# Nanobody variants against a Burkholderiaceae DUF3630 family protein

The target is a DUF3630 family protein from Burkholderiaceae, and the sequence used here may represent one domain of it. The site consists mainly of β-strands and nearby loops, with a small helical contribution. Every effect reported below rests on a computational assessment of a predicted interface, so neither structures nor outcomes are measured.

Target sequence: MKASIETSPTGFRYIAVAMSIDWRQAPERIREILGVIGAEDIVAIAGDDAVSVDVRWWDFTFKNEDFRIVYEAWPDGLSIEPKNASGVSLLPDIEKLMQAA

Starting nanobody (VHH) sequence: QVQLQESGGGLVQPGGSLRLSCAASGFTFSNYLMNWVRQAPEKGLEWVSAIYDSDDLIYYKDSVKGRFTVSRDNAKNTLYLQMNSLKPEDAAQYYCAKSSHVRINNFDYRGQGTQVTVSS

Folding the sequences together gives this model.
Amino acid sequence: MKASIETSPTGFRYIAVAMSIDWRQAPERIREILGVIGAEDIVAIAGDDAVSVDVRWWDFTFKNEDFRIVYEAWPDGLSIEPKNASGVSLLPDIEKLMQAA
Amino acid sequence: QVQLQESGGGLVQPGGSLRLSCAASGFTFSNYLMNWVRQAPEKGLEWVSAIYDSDDLIYYKDSVKGRFTVSRDNAKNTLYLQMNSLKPEDAAQYYCAKSSHVRINNFDYRGQGTQVTVSS
């Protein structure tokens, strides 16, 4: 699938996934993606309804580091973000796995 | 109802220090990337610093690196910015802002701001 490591305007490194996902299909599509990368400890995070009505999160681990996959319905987008500095070095590994699928 | 309340601004001389605070409520503070942004007259909104859910994923704009320190206390739902060695170019309205993710520089919400003025 089409995925690349990006740097945000604020300097954060993350994986951008070029994919259009319907809001209703997001949980199933996210499970498929997390299966491709061999993610573990997957937890859907309940959003704060007053704040993030267009965003869904799943926390997961990869090689014992904490990550988050974020689905945004508008503008339509999907990203994988490390939750700590030690996870940043694993982004090339995740990118490779996603590009090979 | 999301609330972000900035405080700690004021007037200082060049080289002075200020400590900004941001009290947060209405959301699960520890889940969100938190930011400091600023706006000077005749300039657009400028990102200053960000901190993810821990002390080890912290970013600064190059011009403030080494002078400013961002921190958070998730138990108190509070974001901080320690500003040392202040310069006239740092004078601005400072806002605390929350983000749902790192890839967009649009913020979900920001407070009313606190004014920092640097003059001799």

Numbering runs sequentially along each chain and follows no antibody scheme. Each candidate is made from, and compared with, the working design, meaning the best sequence up to that point.

## CDR3 and the target's loops

The N105->P change in CDR3 seems to help predicted binding. The starting nanobody cannot be placed reliably on the target, whereas this candidate docks with P105 against target P9 and T10. Proline offers a compact nonpolar ring and restricts the backbone, so it may both fit this target loop and steady CDR3. The candidate becomes the working design.

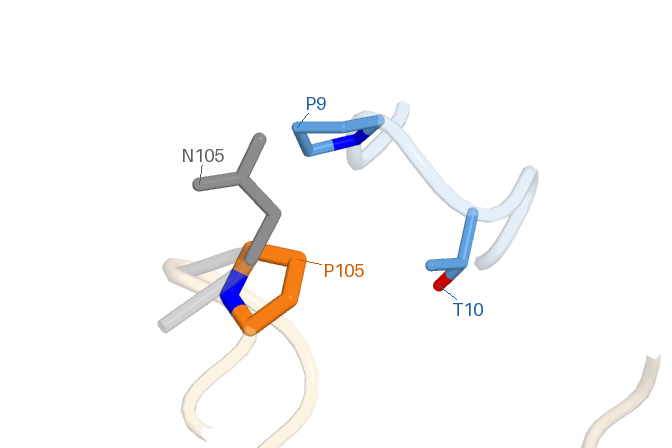
N105->P beside target P9 and T10, with the old side chain in gray, the new one in orange and target residues in blue. Dashes in these pictures mark polar contacts in a single prediction; the discussion ignores those that don't recur across predictions.

With I104->M in place, the target is predicted to be engaged about as well as by the working design. Isoleucine and methionine each only graze target P75, and a new hydrogen bond from binder Y32 to target S52 brings no evident advantage. I104 stays.

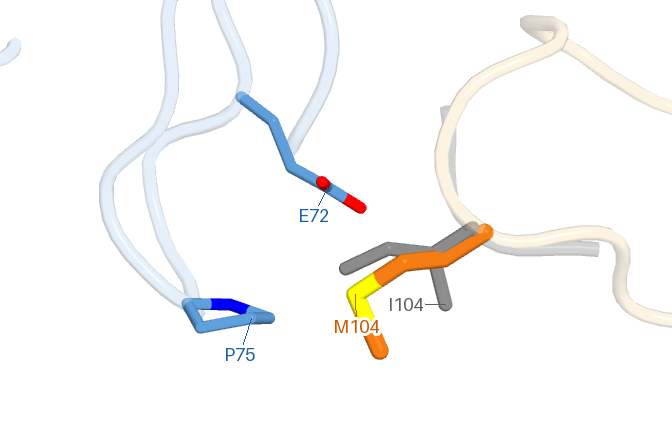
I104->M with target E72 and P75.

Relative to the working design, P105->S is expected to bind worse. Serine gives up the packing against target P9 and T10 and finds no lasting partner. Hydrogen bonds appear from binder S100 to target S52 and from binder R103 to target S79, but do not compensate. Since both asparagine and serine fall short here, the proline ring itself probably matters, and it is retained.

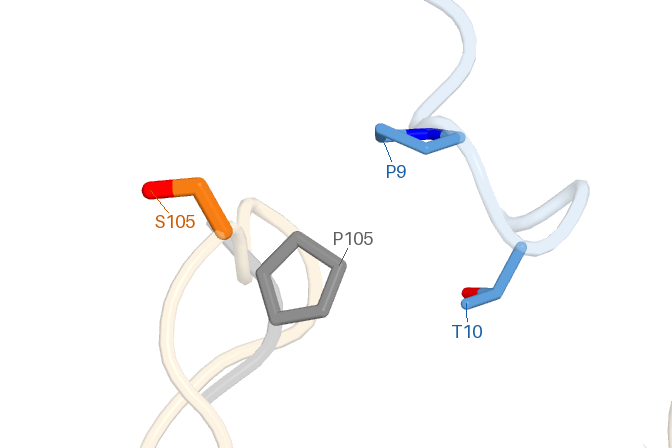
P105->S with target P9 and T10.

## CDR1 and CDR2

For G26->A in CDR1, the prediction is essentially no change from the working design. Glycine brushes target D48, and alanine brushes both D48 and D49. The position appears too peripheral for an added methyl group to matter, and the mutation is set aside.

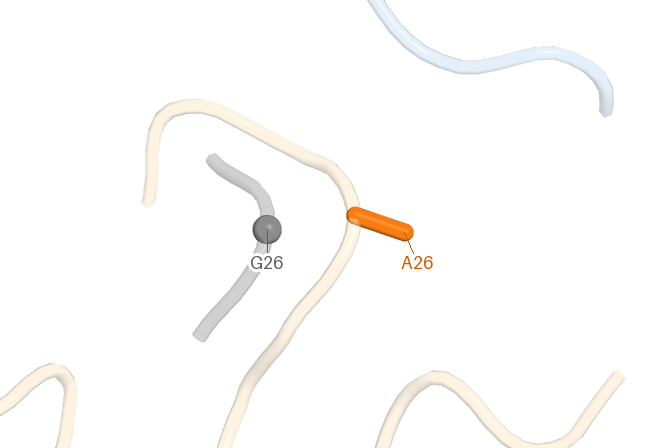
G26->A, with no target residue near enough to be drawn.

Should D55->Y be adopted in CDR2, the target is expected to be held about equally tightly. Aspartate rests against target N84, while tyrosine makes no persistent contact. Binder S54 takes over the packing on N84 and binder L57 meets target P82, which may offset the loss. The working design keeps D55.

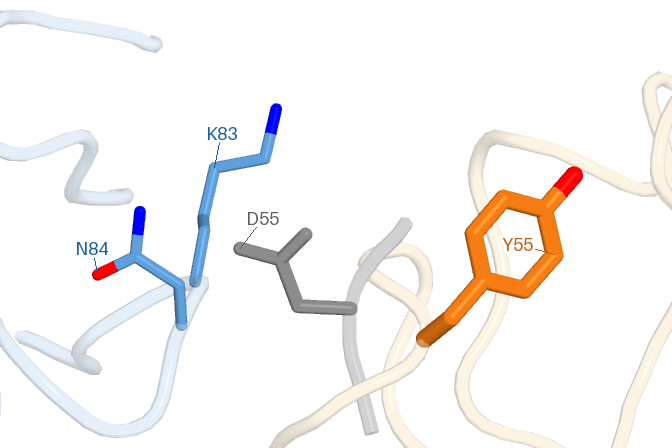
D55->Y with target K83 and N84.

The neighbouring S54->D change seems to do little to predicted binding. Serine's faint contact with target K83 disappears, as does the salt bridge from binder D53 to that lysine. Meanwhile, binder Y32 gains a hydrogen bond to target S52, and binder D56 and L57 settle against target A85 and K83, respectively. These shifts may roughly cancel, and S54 remains.

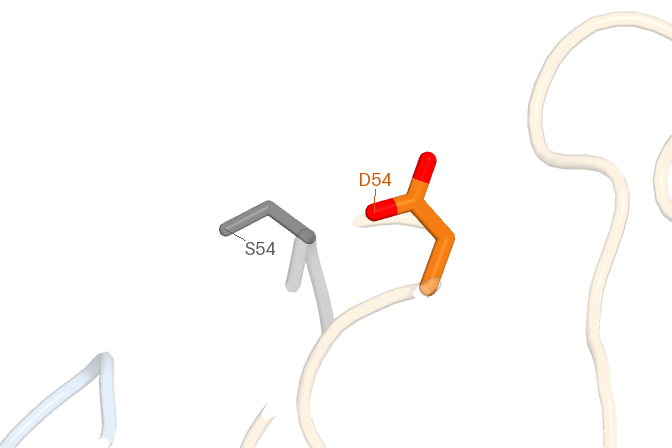
S54->D, with the old binder laid onto the new pose and no target residue near enough to be drawn.

With L33->P in CDR1, the modelled nanobody engages the target less well than the working design does. Leucine lies against target F12, whereas proline only skims target R68. Binder A50 also loses F12, and binder S100 loses both its packing on target V55 and its backbone hydrogen bond to target W57. Such scattered losses suggest that proline disturbs the seating of neighbouring loops. The mutation is not carried forward.

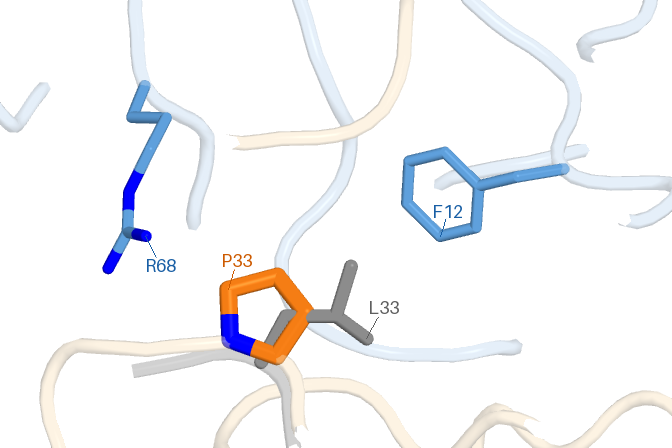
L33->P with target F12 and R68.

Compared with the working design, Y52->W in CDR2 is predicted to bind worse. Tyrosine contacts target F12, E81 and K83 and forms a hydrogen bond to E81. Tryptophan lies against target R68 and K83 instead, probably because its larger ring cannot fill the same niche. Binder D56 and L57 gain packing on target A85 and K83, and the salt bridge from binder D53 breaks, but those shifts also accompany S54->D at no net cost. The lost F12 and E81 contacts are thus the likelier cause, and Y52 stays.

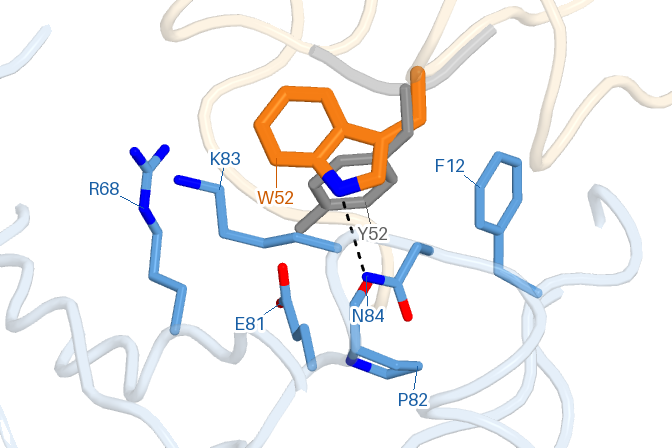
Y52->W with target F12, R68, E81, P82, K83 and N84.

For L33->A, the computed result is a large regression from the working design. Where leucine packs against target F12, the alanine candidate yields no dependable binding geometry at all. Together with the proline result, this suggests that leucine's nonpolar bulk is useful, either for covering F12 or for supporting the adjacent binder loops. L33 is kept.

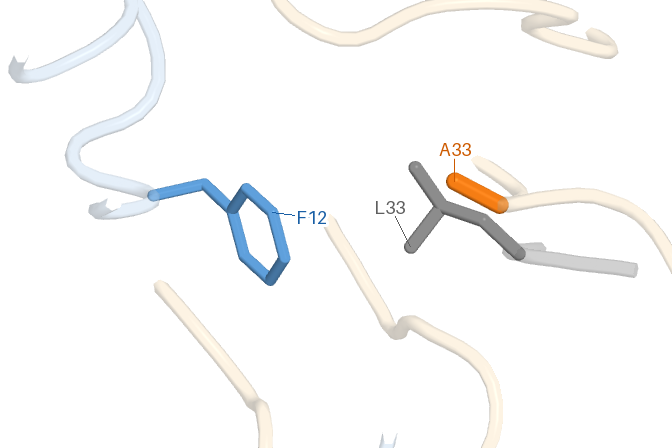
L33->A with target F12.

Should Y52->F be adopted, the target is predicted to be held far more weakly. The mutation removes only the hydroxyl that bonds to target E81, yet the complex is no longer modelled with confidence. Phenylalanine and tryptophan both lack this group, which implies that an aromatic ring alone is insufficient beside the target's carboxylate. The working design retains tyrosine.

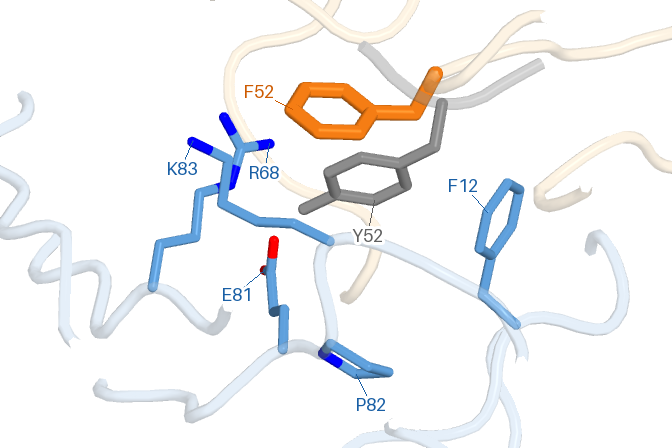
Y52->F with target F12, R68, E81, P82 and K83.

The Y32->F change in CDR1 appears to leave predicted binding where it is. Phenylalanine forfeits the hydrogen bond to target D48 but still leans on target W57. In contrast to binder position 52, the ring seems to supply what is needed without the hydroxyl. As nothing is gained, Y32 stays.

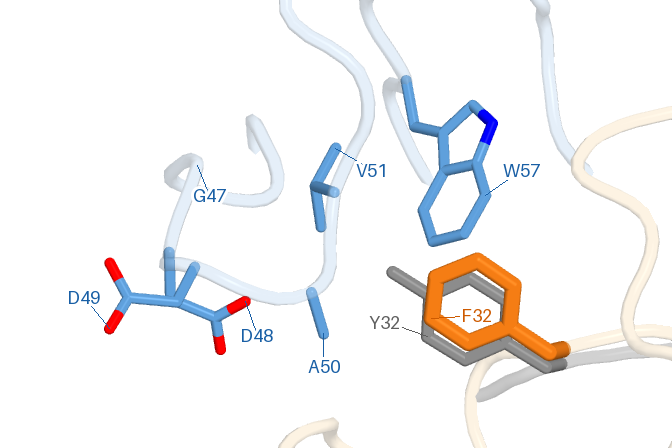
Y32->F with target W57 and the stretch from G47 to V51.

## CDR3 and the target's strands

With V102->H in place, predicted engagement is far poorer than with the working design. Valine nestles among target F12, Y14 and E81, while its backbone forms hydrogen bonds to target S8 and E81. The histidine candidate has no trustworthy placement, perhaps because a larger, polar ring cannot enter this partly aromatic space without displacing the backbone. It is set aside.

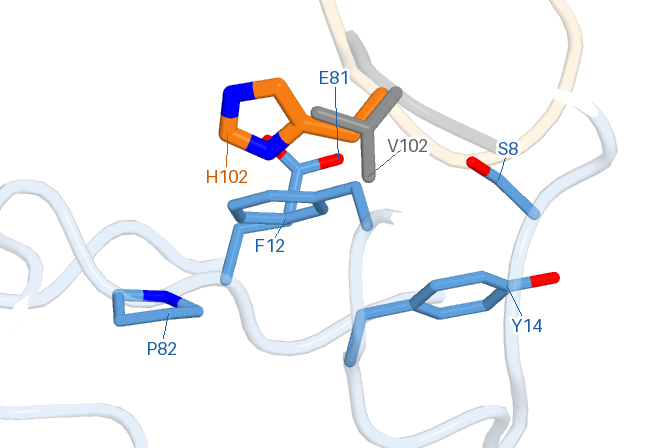
V102->H with target S8, F12, Y14, E81 and P82.

Relative to the working design, V102->R is expected to bind worse. Valine's packing and backbone bonds again give way to an uncertain docking arrangement, so no contacts can be assigned to arginine. Both replacements are larger and more polar than valine, suggesting a preference for a compact hydrophobic residue. V102 is retained.

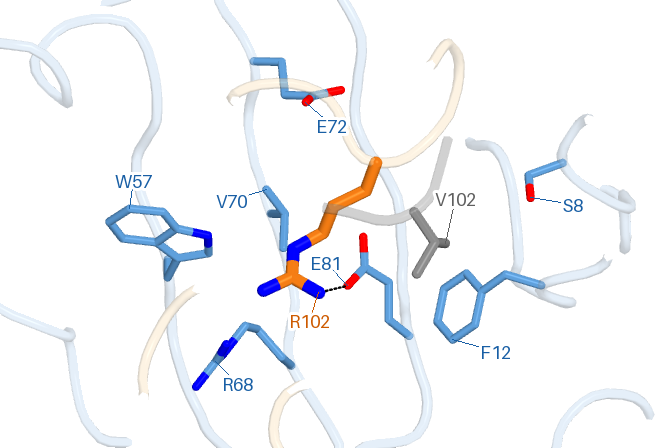
V102->R with surrounding target residues, including S8, F12, W57, E72 and E81.

For H101->S, the prediction is an improvement on the working design. Histidine packs against target V70 and E72 and forms a hydrogen bond to E72, and serine preserves that bond with much less bulk. Binder R103 now bonds to the backbone of target P75, and binder I104 closes onto the same proline. The smaller residue plausibly lets this stretch of CDR3 sit closer. The working design now carries S101 alongside P105.

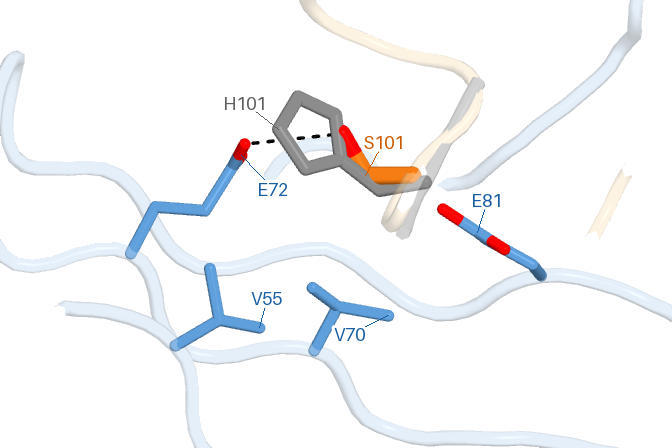
H101->S with target V55, V70, E72 and E81.

Should I104->S be adopted, the modelled hold on the target is about as tight as that of the updated working design. Serine abandons isoleucine's packing on target P75 and only grazes target E72, while binder R103 loses its bond to the P75 backbone. These contacts therefore look dispensable, and may not be what explains the benefit of H101->S. I104 stays.

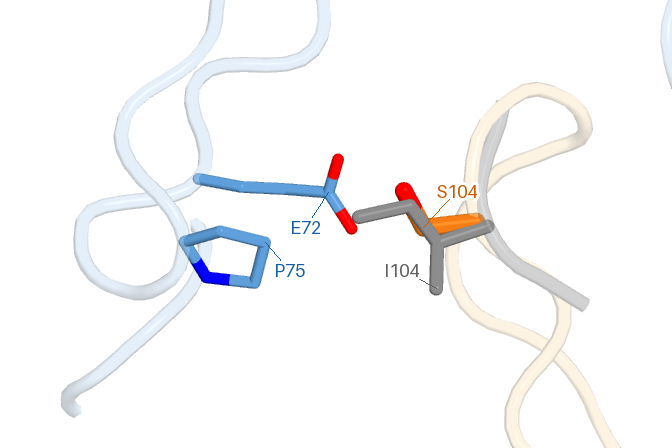
I104->S with target E72 and P75.

## CDR2 near target R68 and K83

The D53->L change seems to help predicted binding greatly. Aspartate forms a salt bridge with target K83, whereas leucine makes only glancing contact with target R68 and K83, and binder L33 no longer packs on target F12. The contacts do not explain the gain. One possibility is that removing water from the aspartate costs more than its salt bridge repays. The mutation joins the working design.

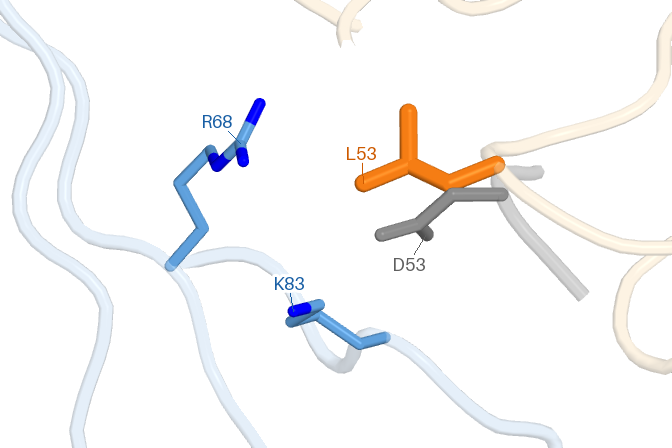
D53->L with target R68 and K83.

## The interface as a whole

The best design of the series combines D53->L, H101->S and N105->P. It is predicted to bind far better than the starting nanobody, and its interface is modelled with confidence.

Final sequence: QVQLQESGGGLVQPGGSLRLSCAASGFTFSNYLMNWVRQAPEKGLEWVSAIYLSDDLIYYKDSVKGRFTVSRDNAKNTLYLQMNSLKPEDAAQYYCAKSSSVRIPNFDYRGQGTQVTVSS

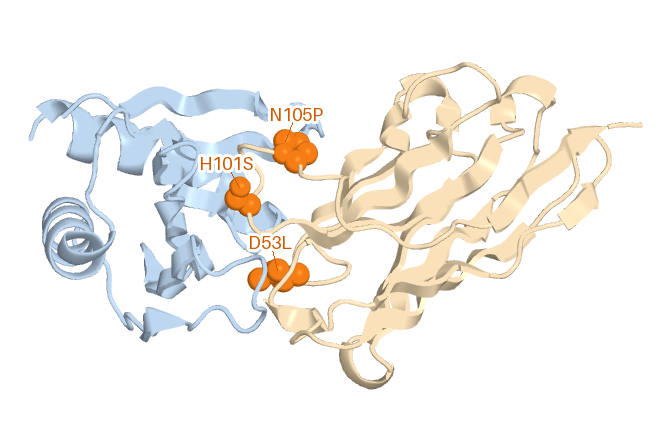
The whole final complex, with the target in pale blue, the binder in pale orange and side chains that differ from the start as orange spheres.

The predictions favor a binder that gathers around target F12 and E81. Binder Y52 and V102 each pack against both residues and form a hydrogen bond to E81, while binder A50, L57 and Y59 also cover F12. Further out, binder K98 and R103 form salt bridges with target D49 and E72, respectively, and the backbone of binder S100 bonds to target W57, although no mutation tests these supporting positions.

On the binder, the favored side chains are tyrosine with its hydroxyl at 52, compact valine at 102, proline at 105, a small hydrogen-bonding serine at 101, and leucine over aspartate at 53. Leucine is also preferred at 33, possibly as structural support, since its contact with target F12 does not persist. Positions 26, 32, 54, 55 and 104 tolerate the substitutions tried without benefiting from them. The predictions argue against large polar residues at 102, phenylalanine or tryptophan at 52, alanine or proline at 33, and asparagine or serine at 105.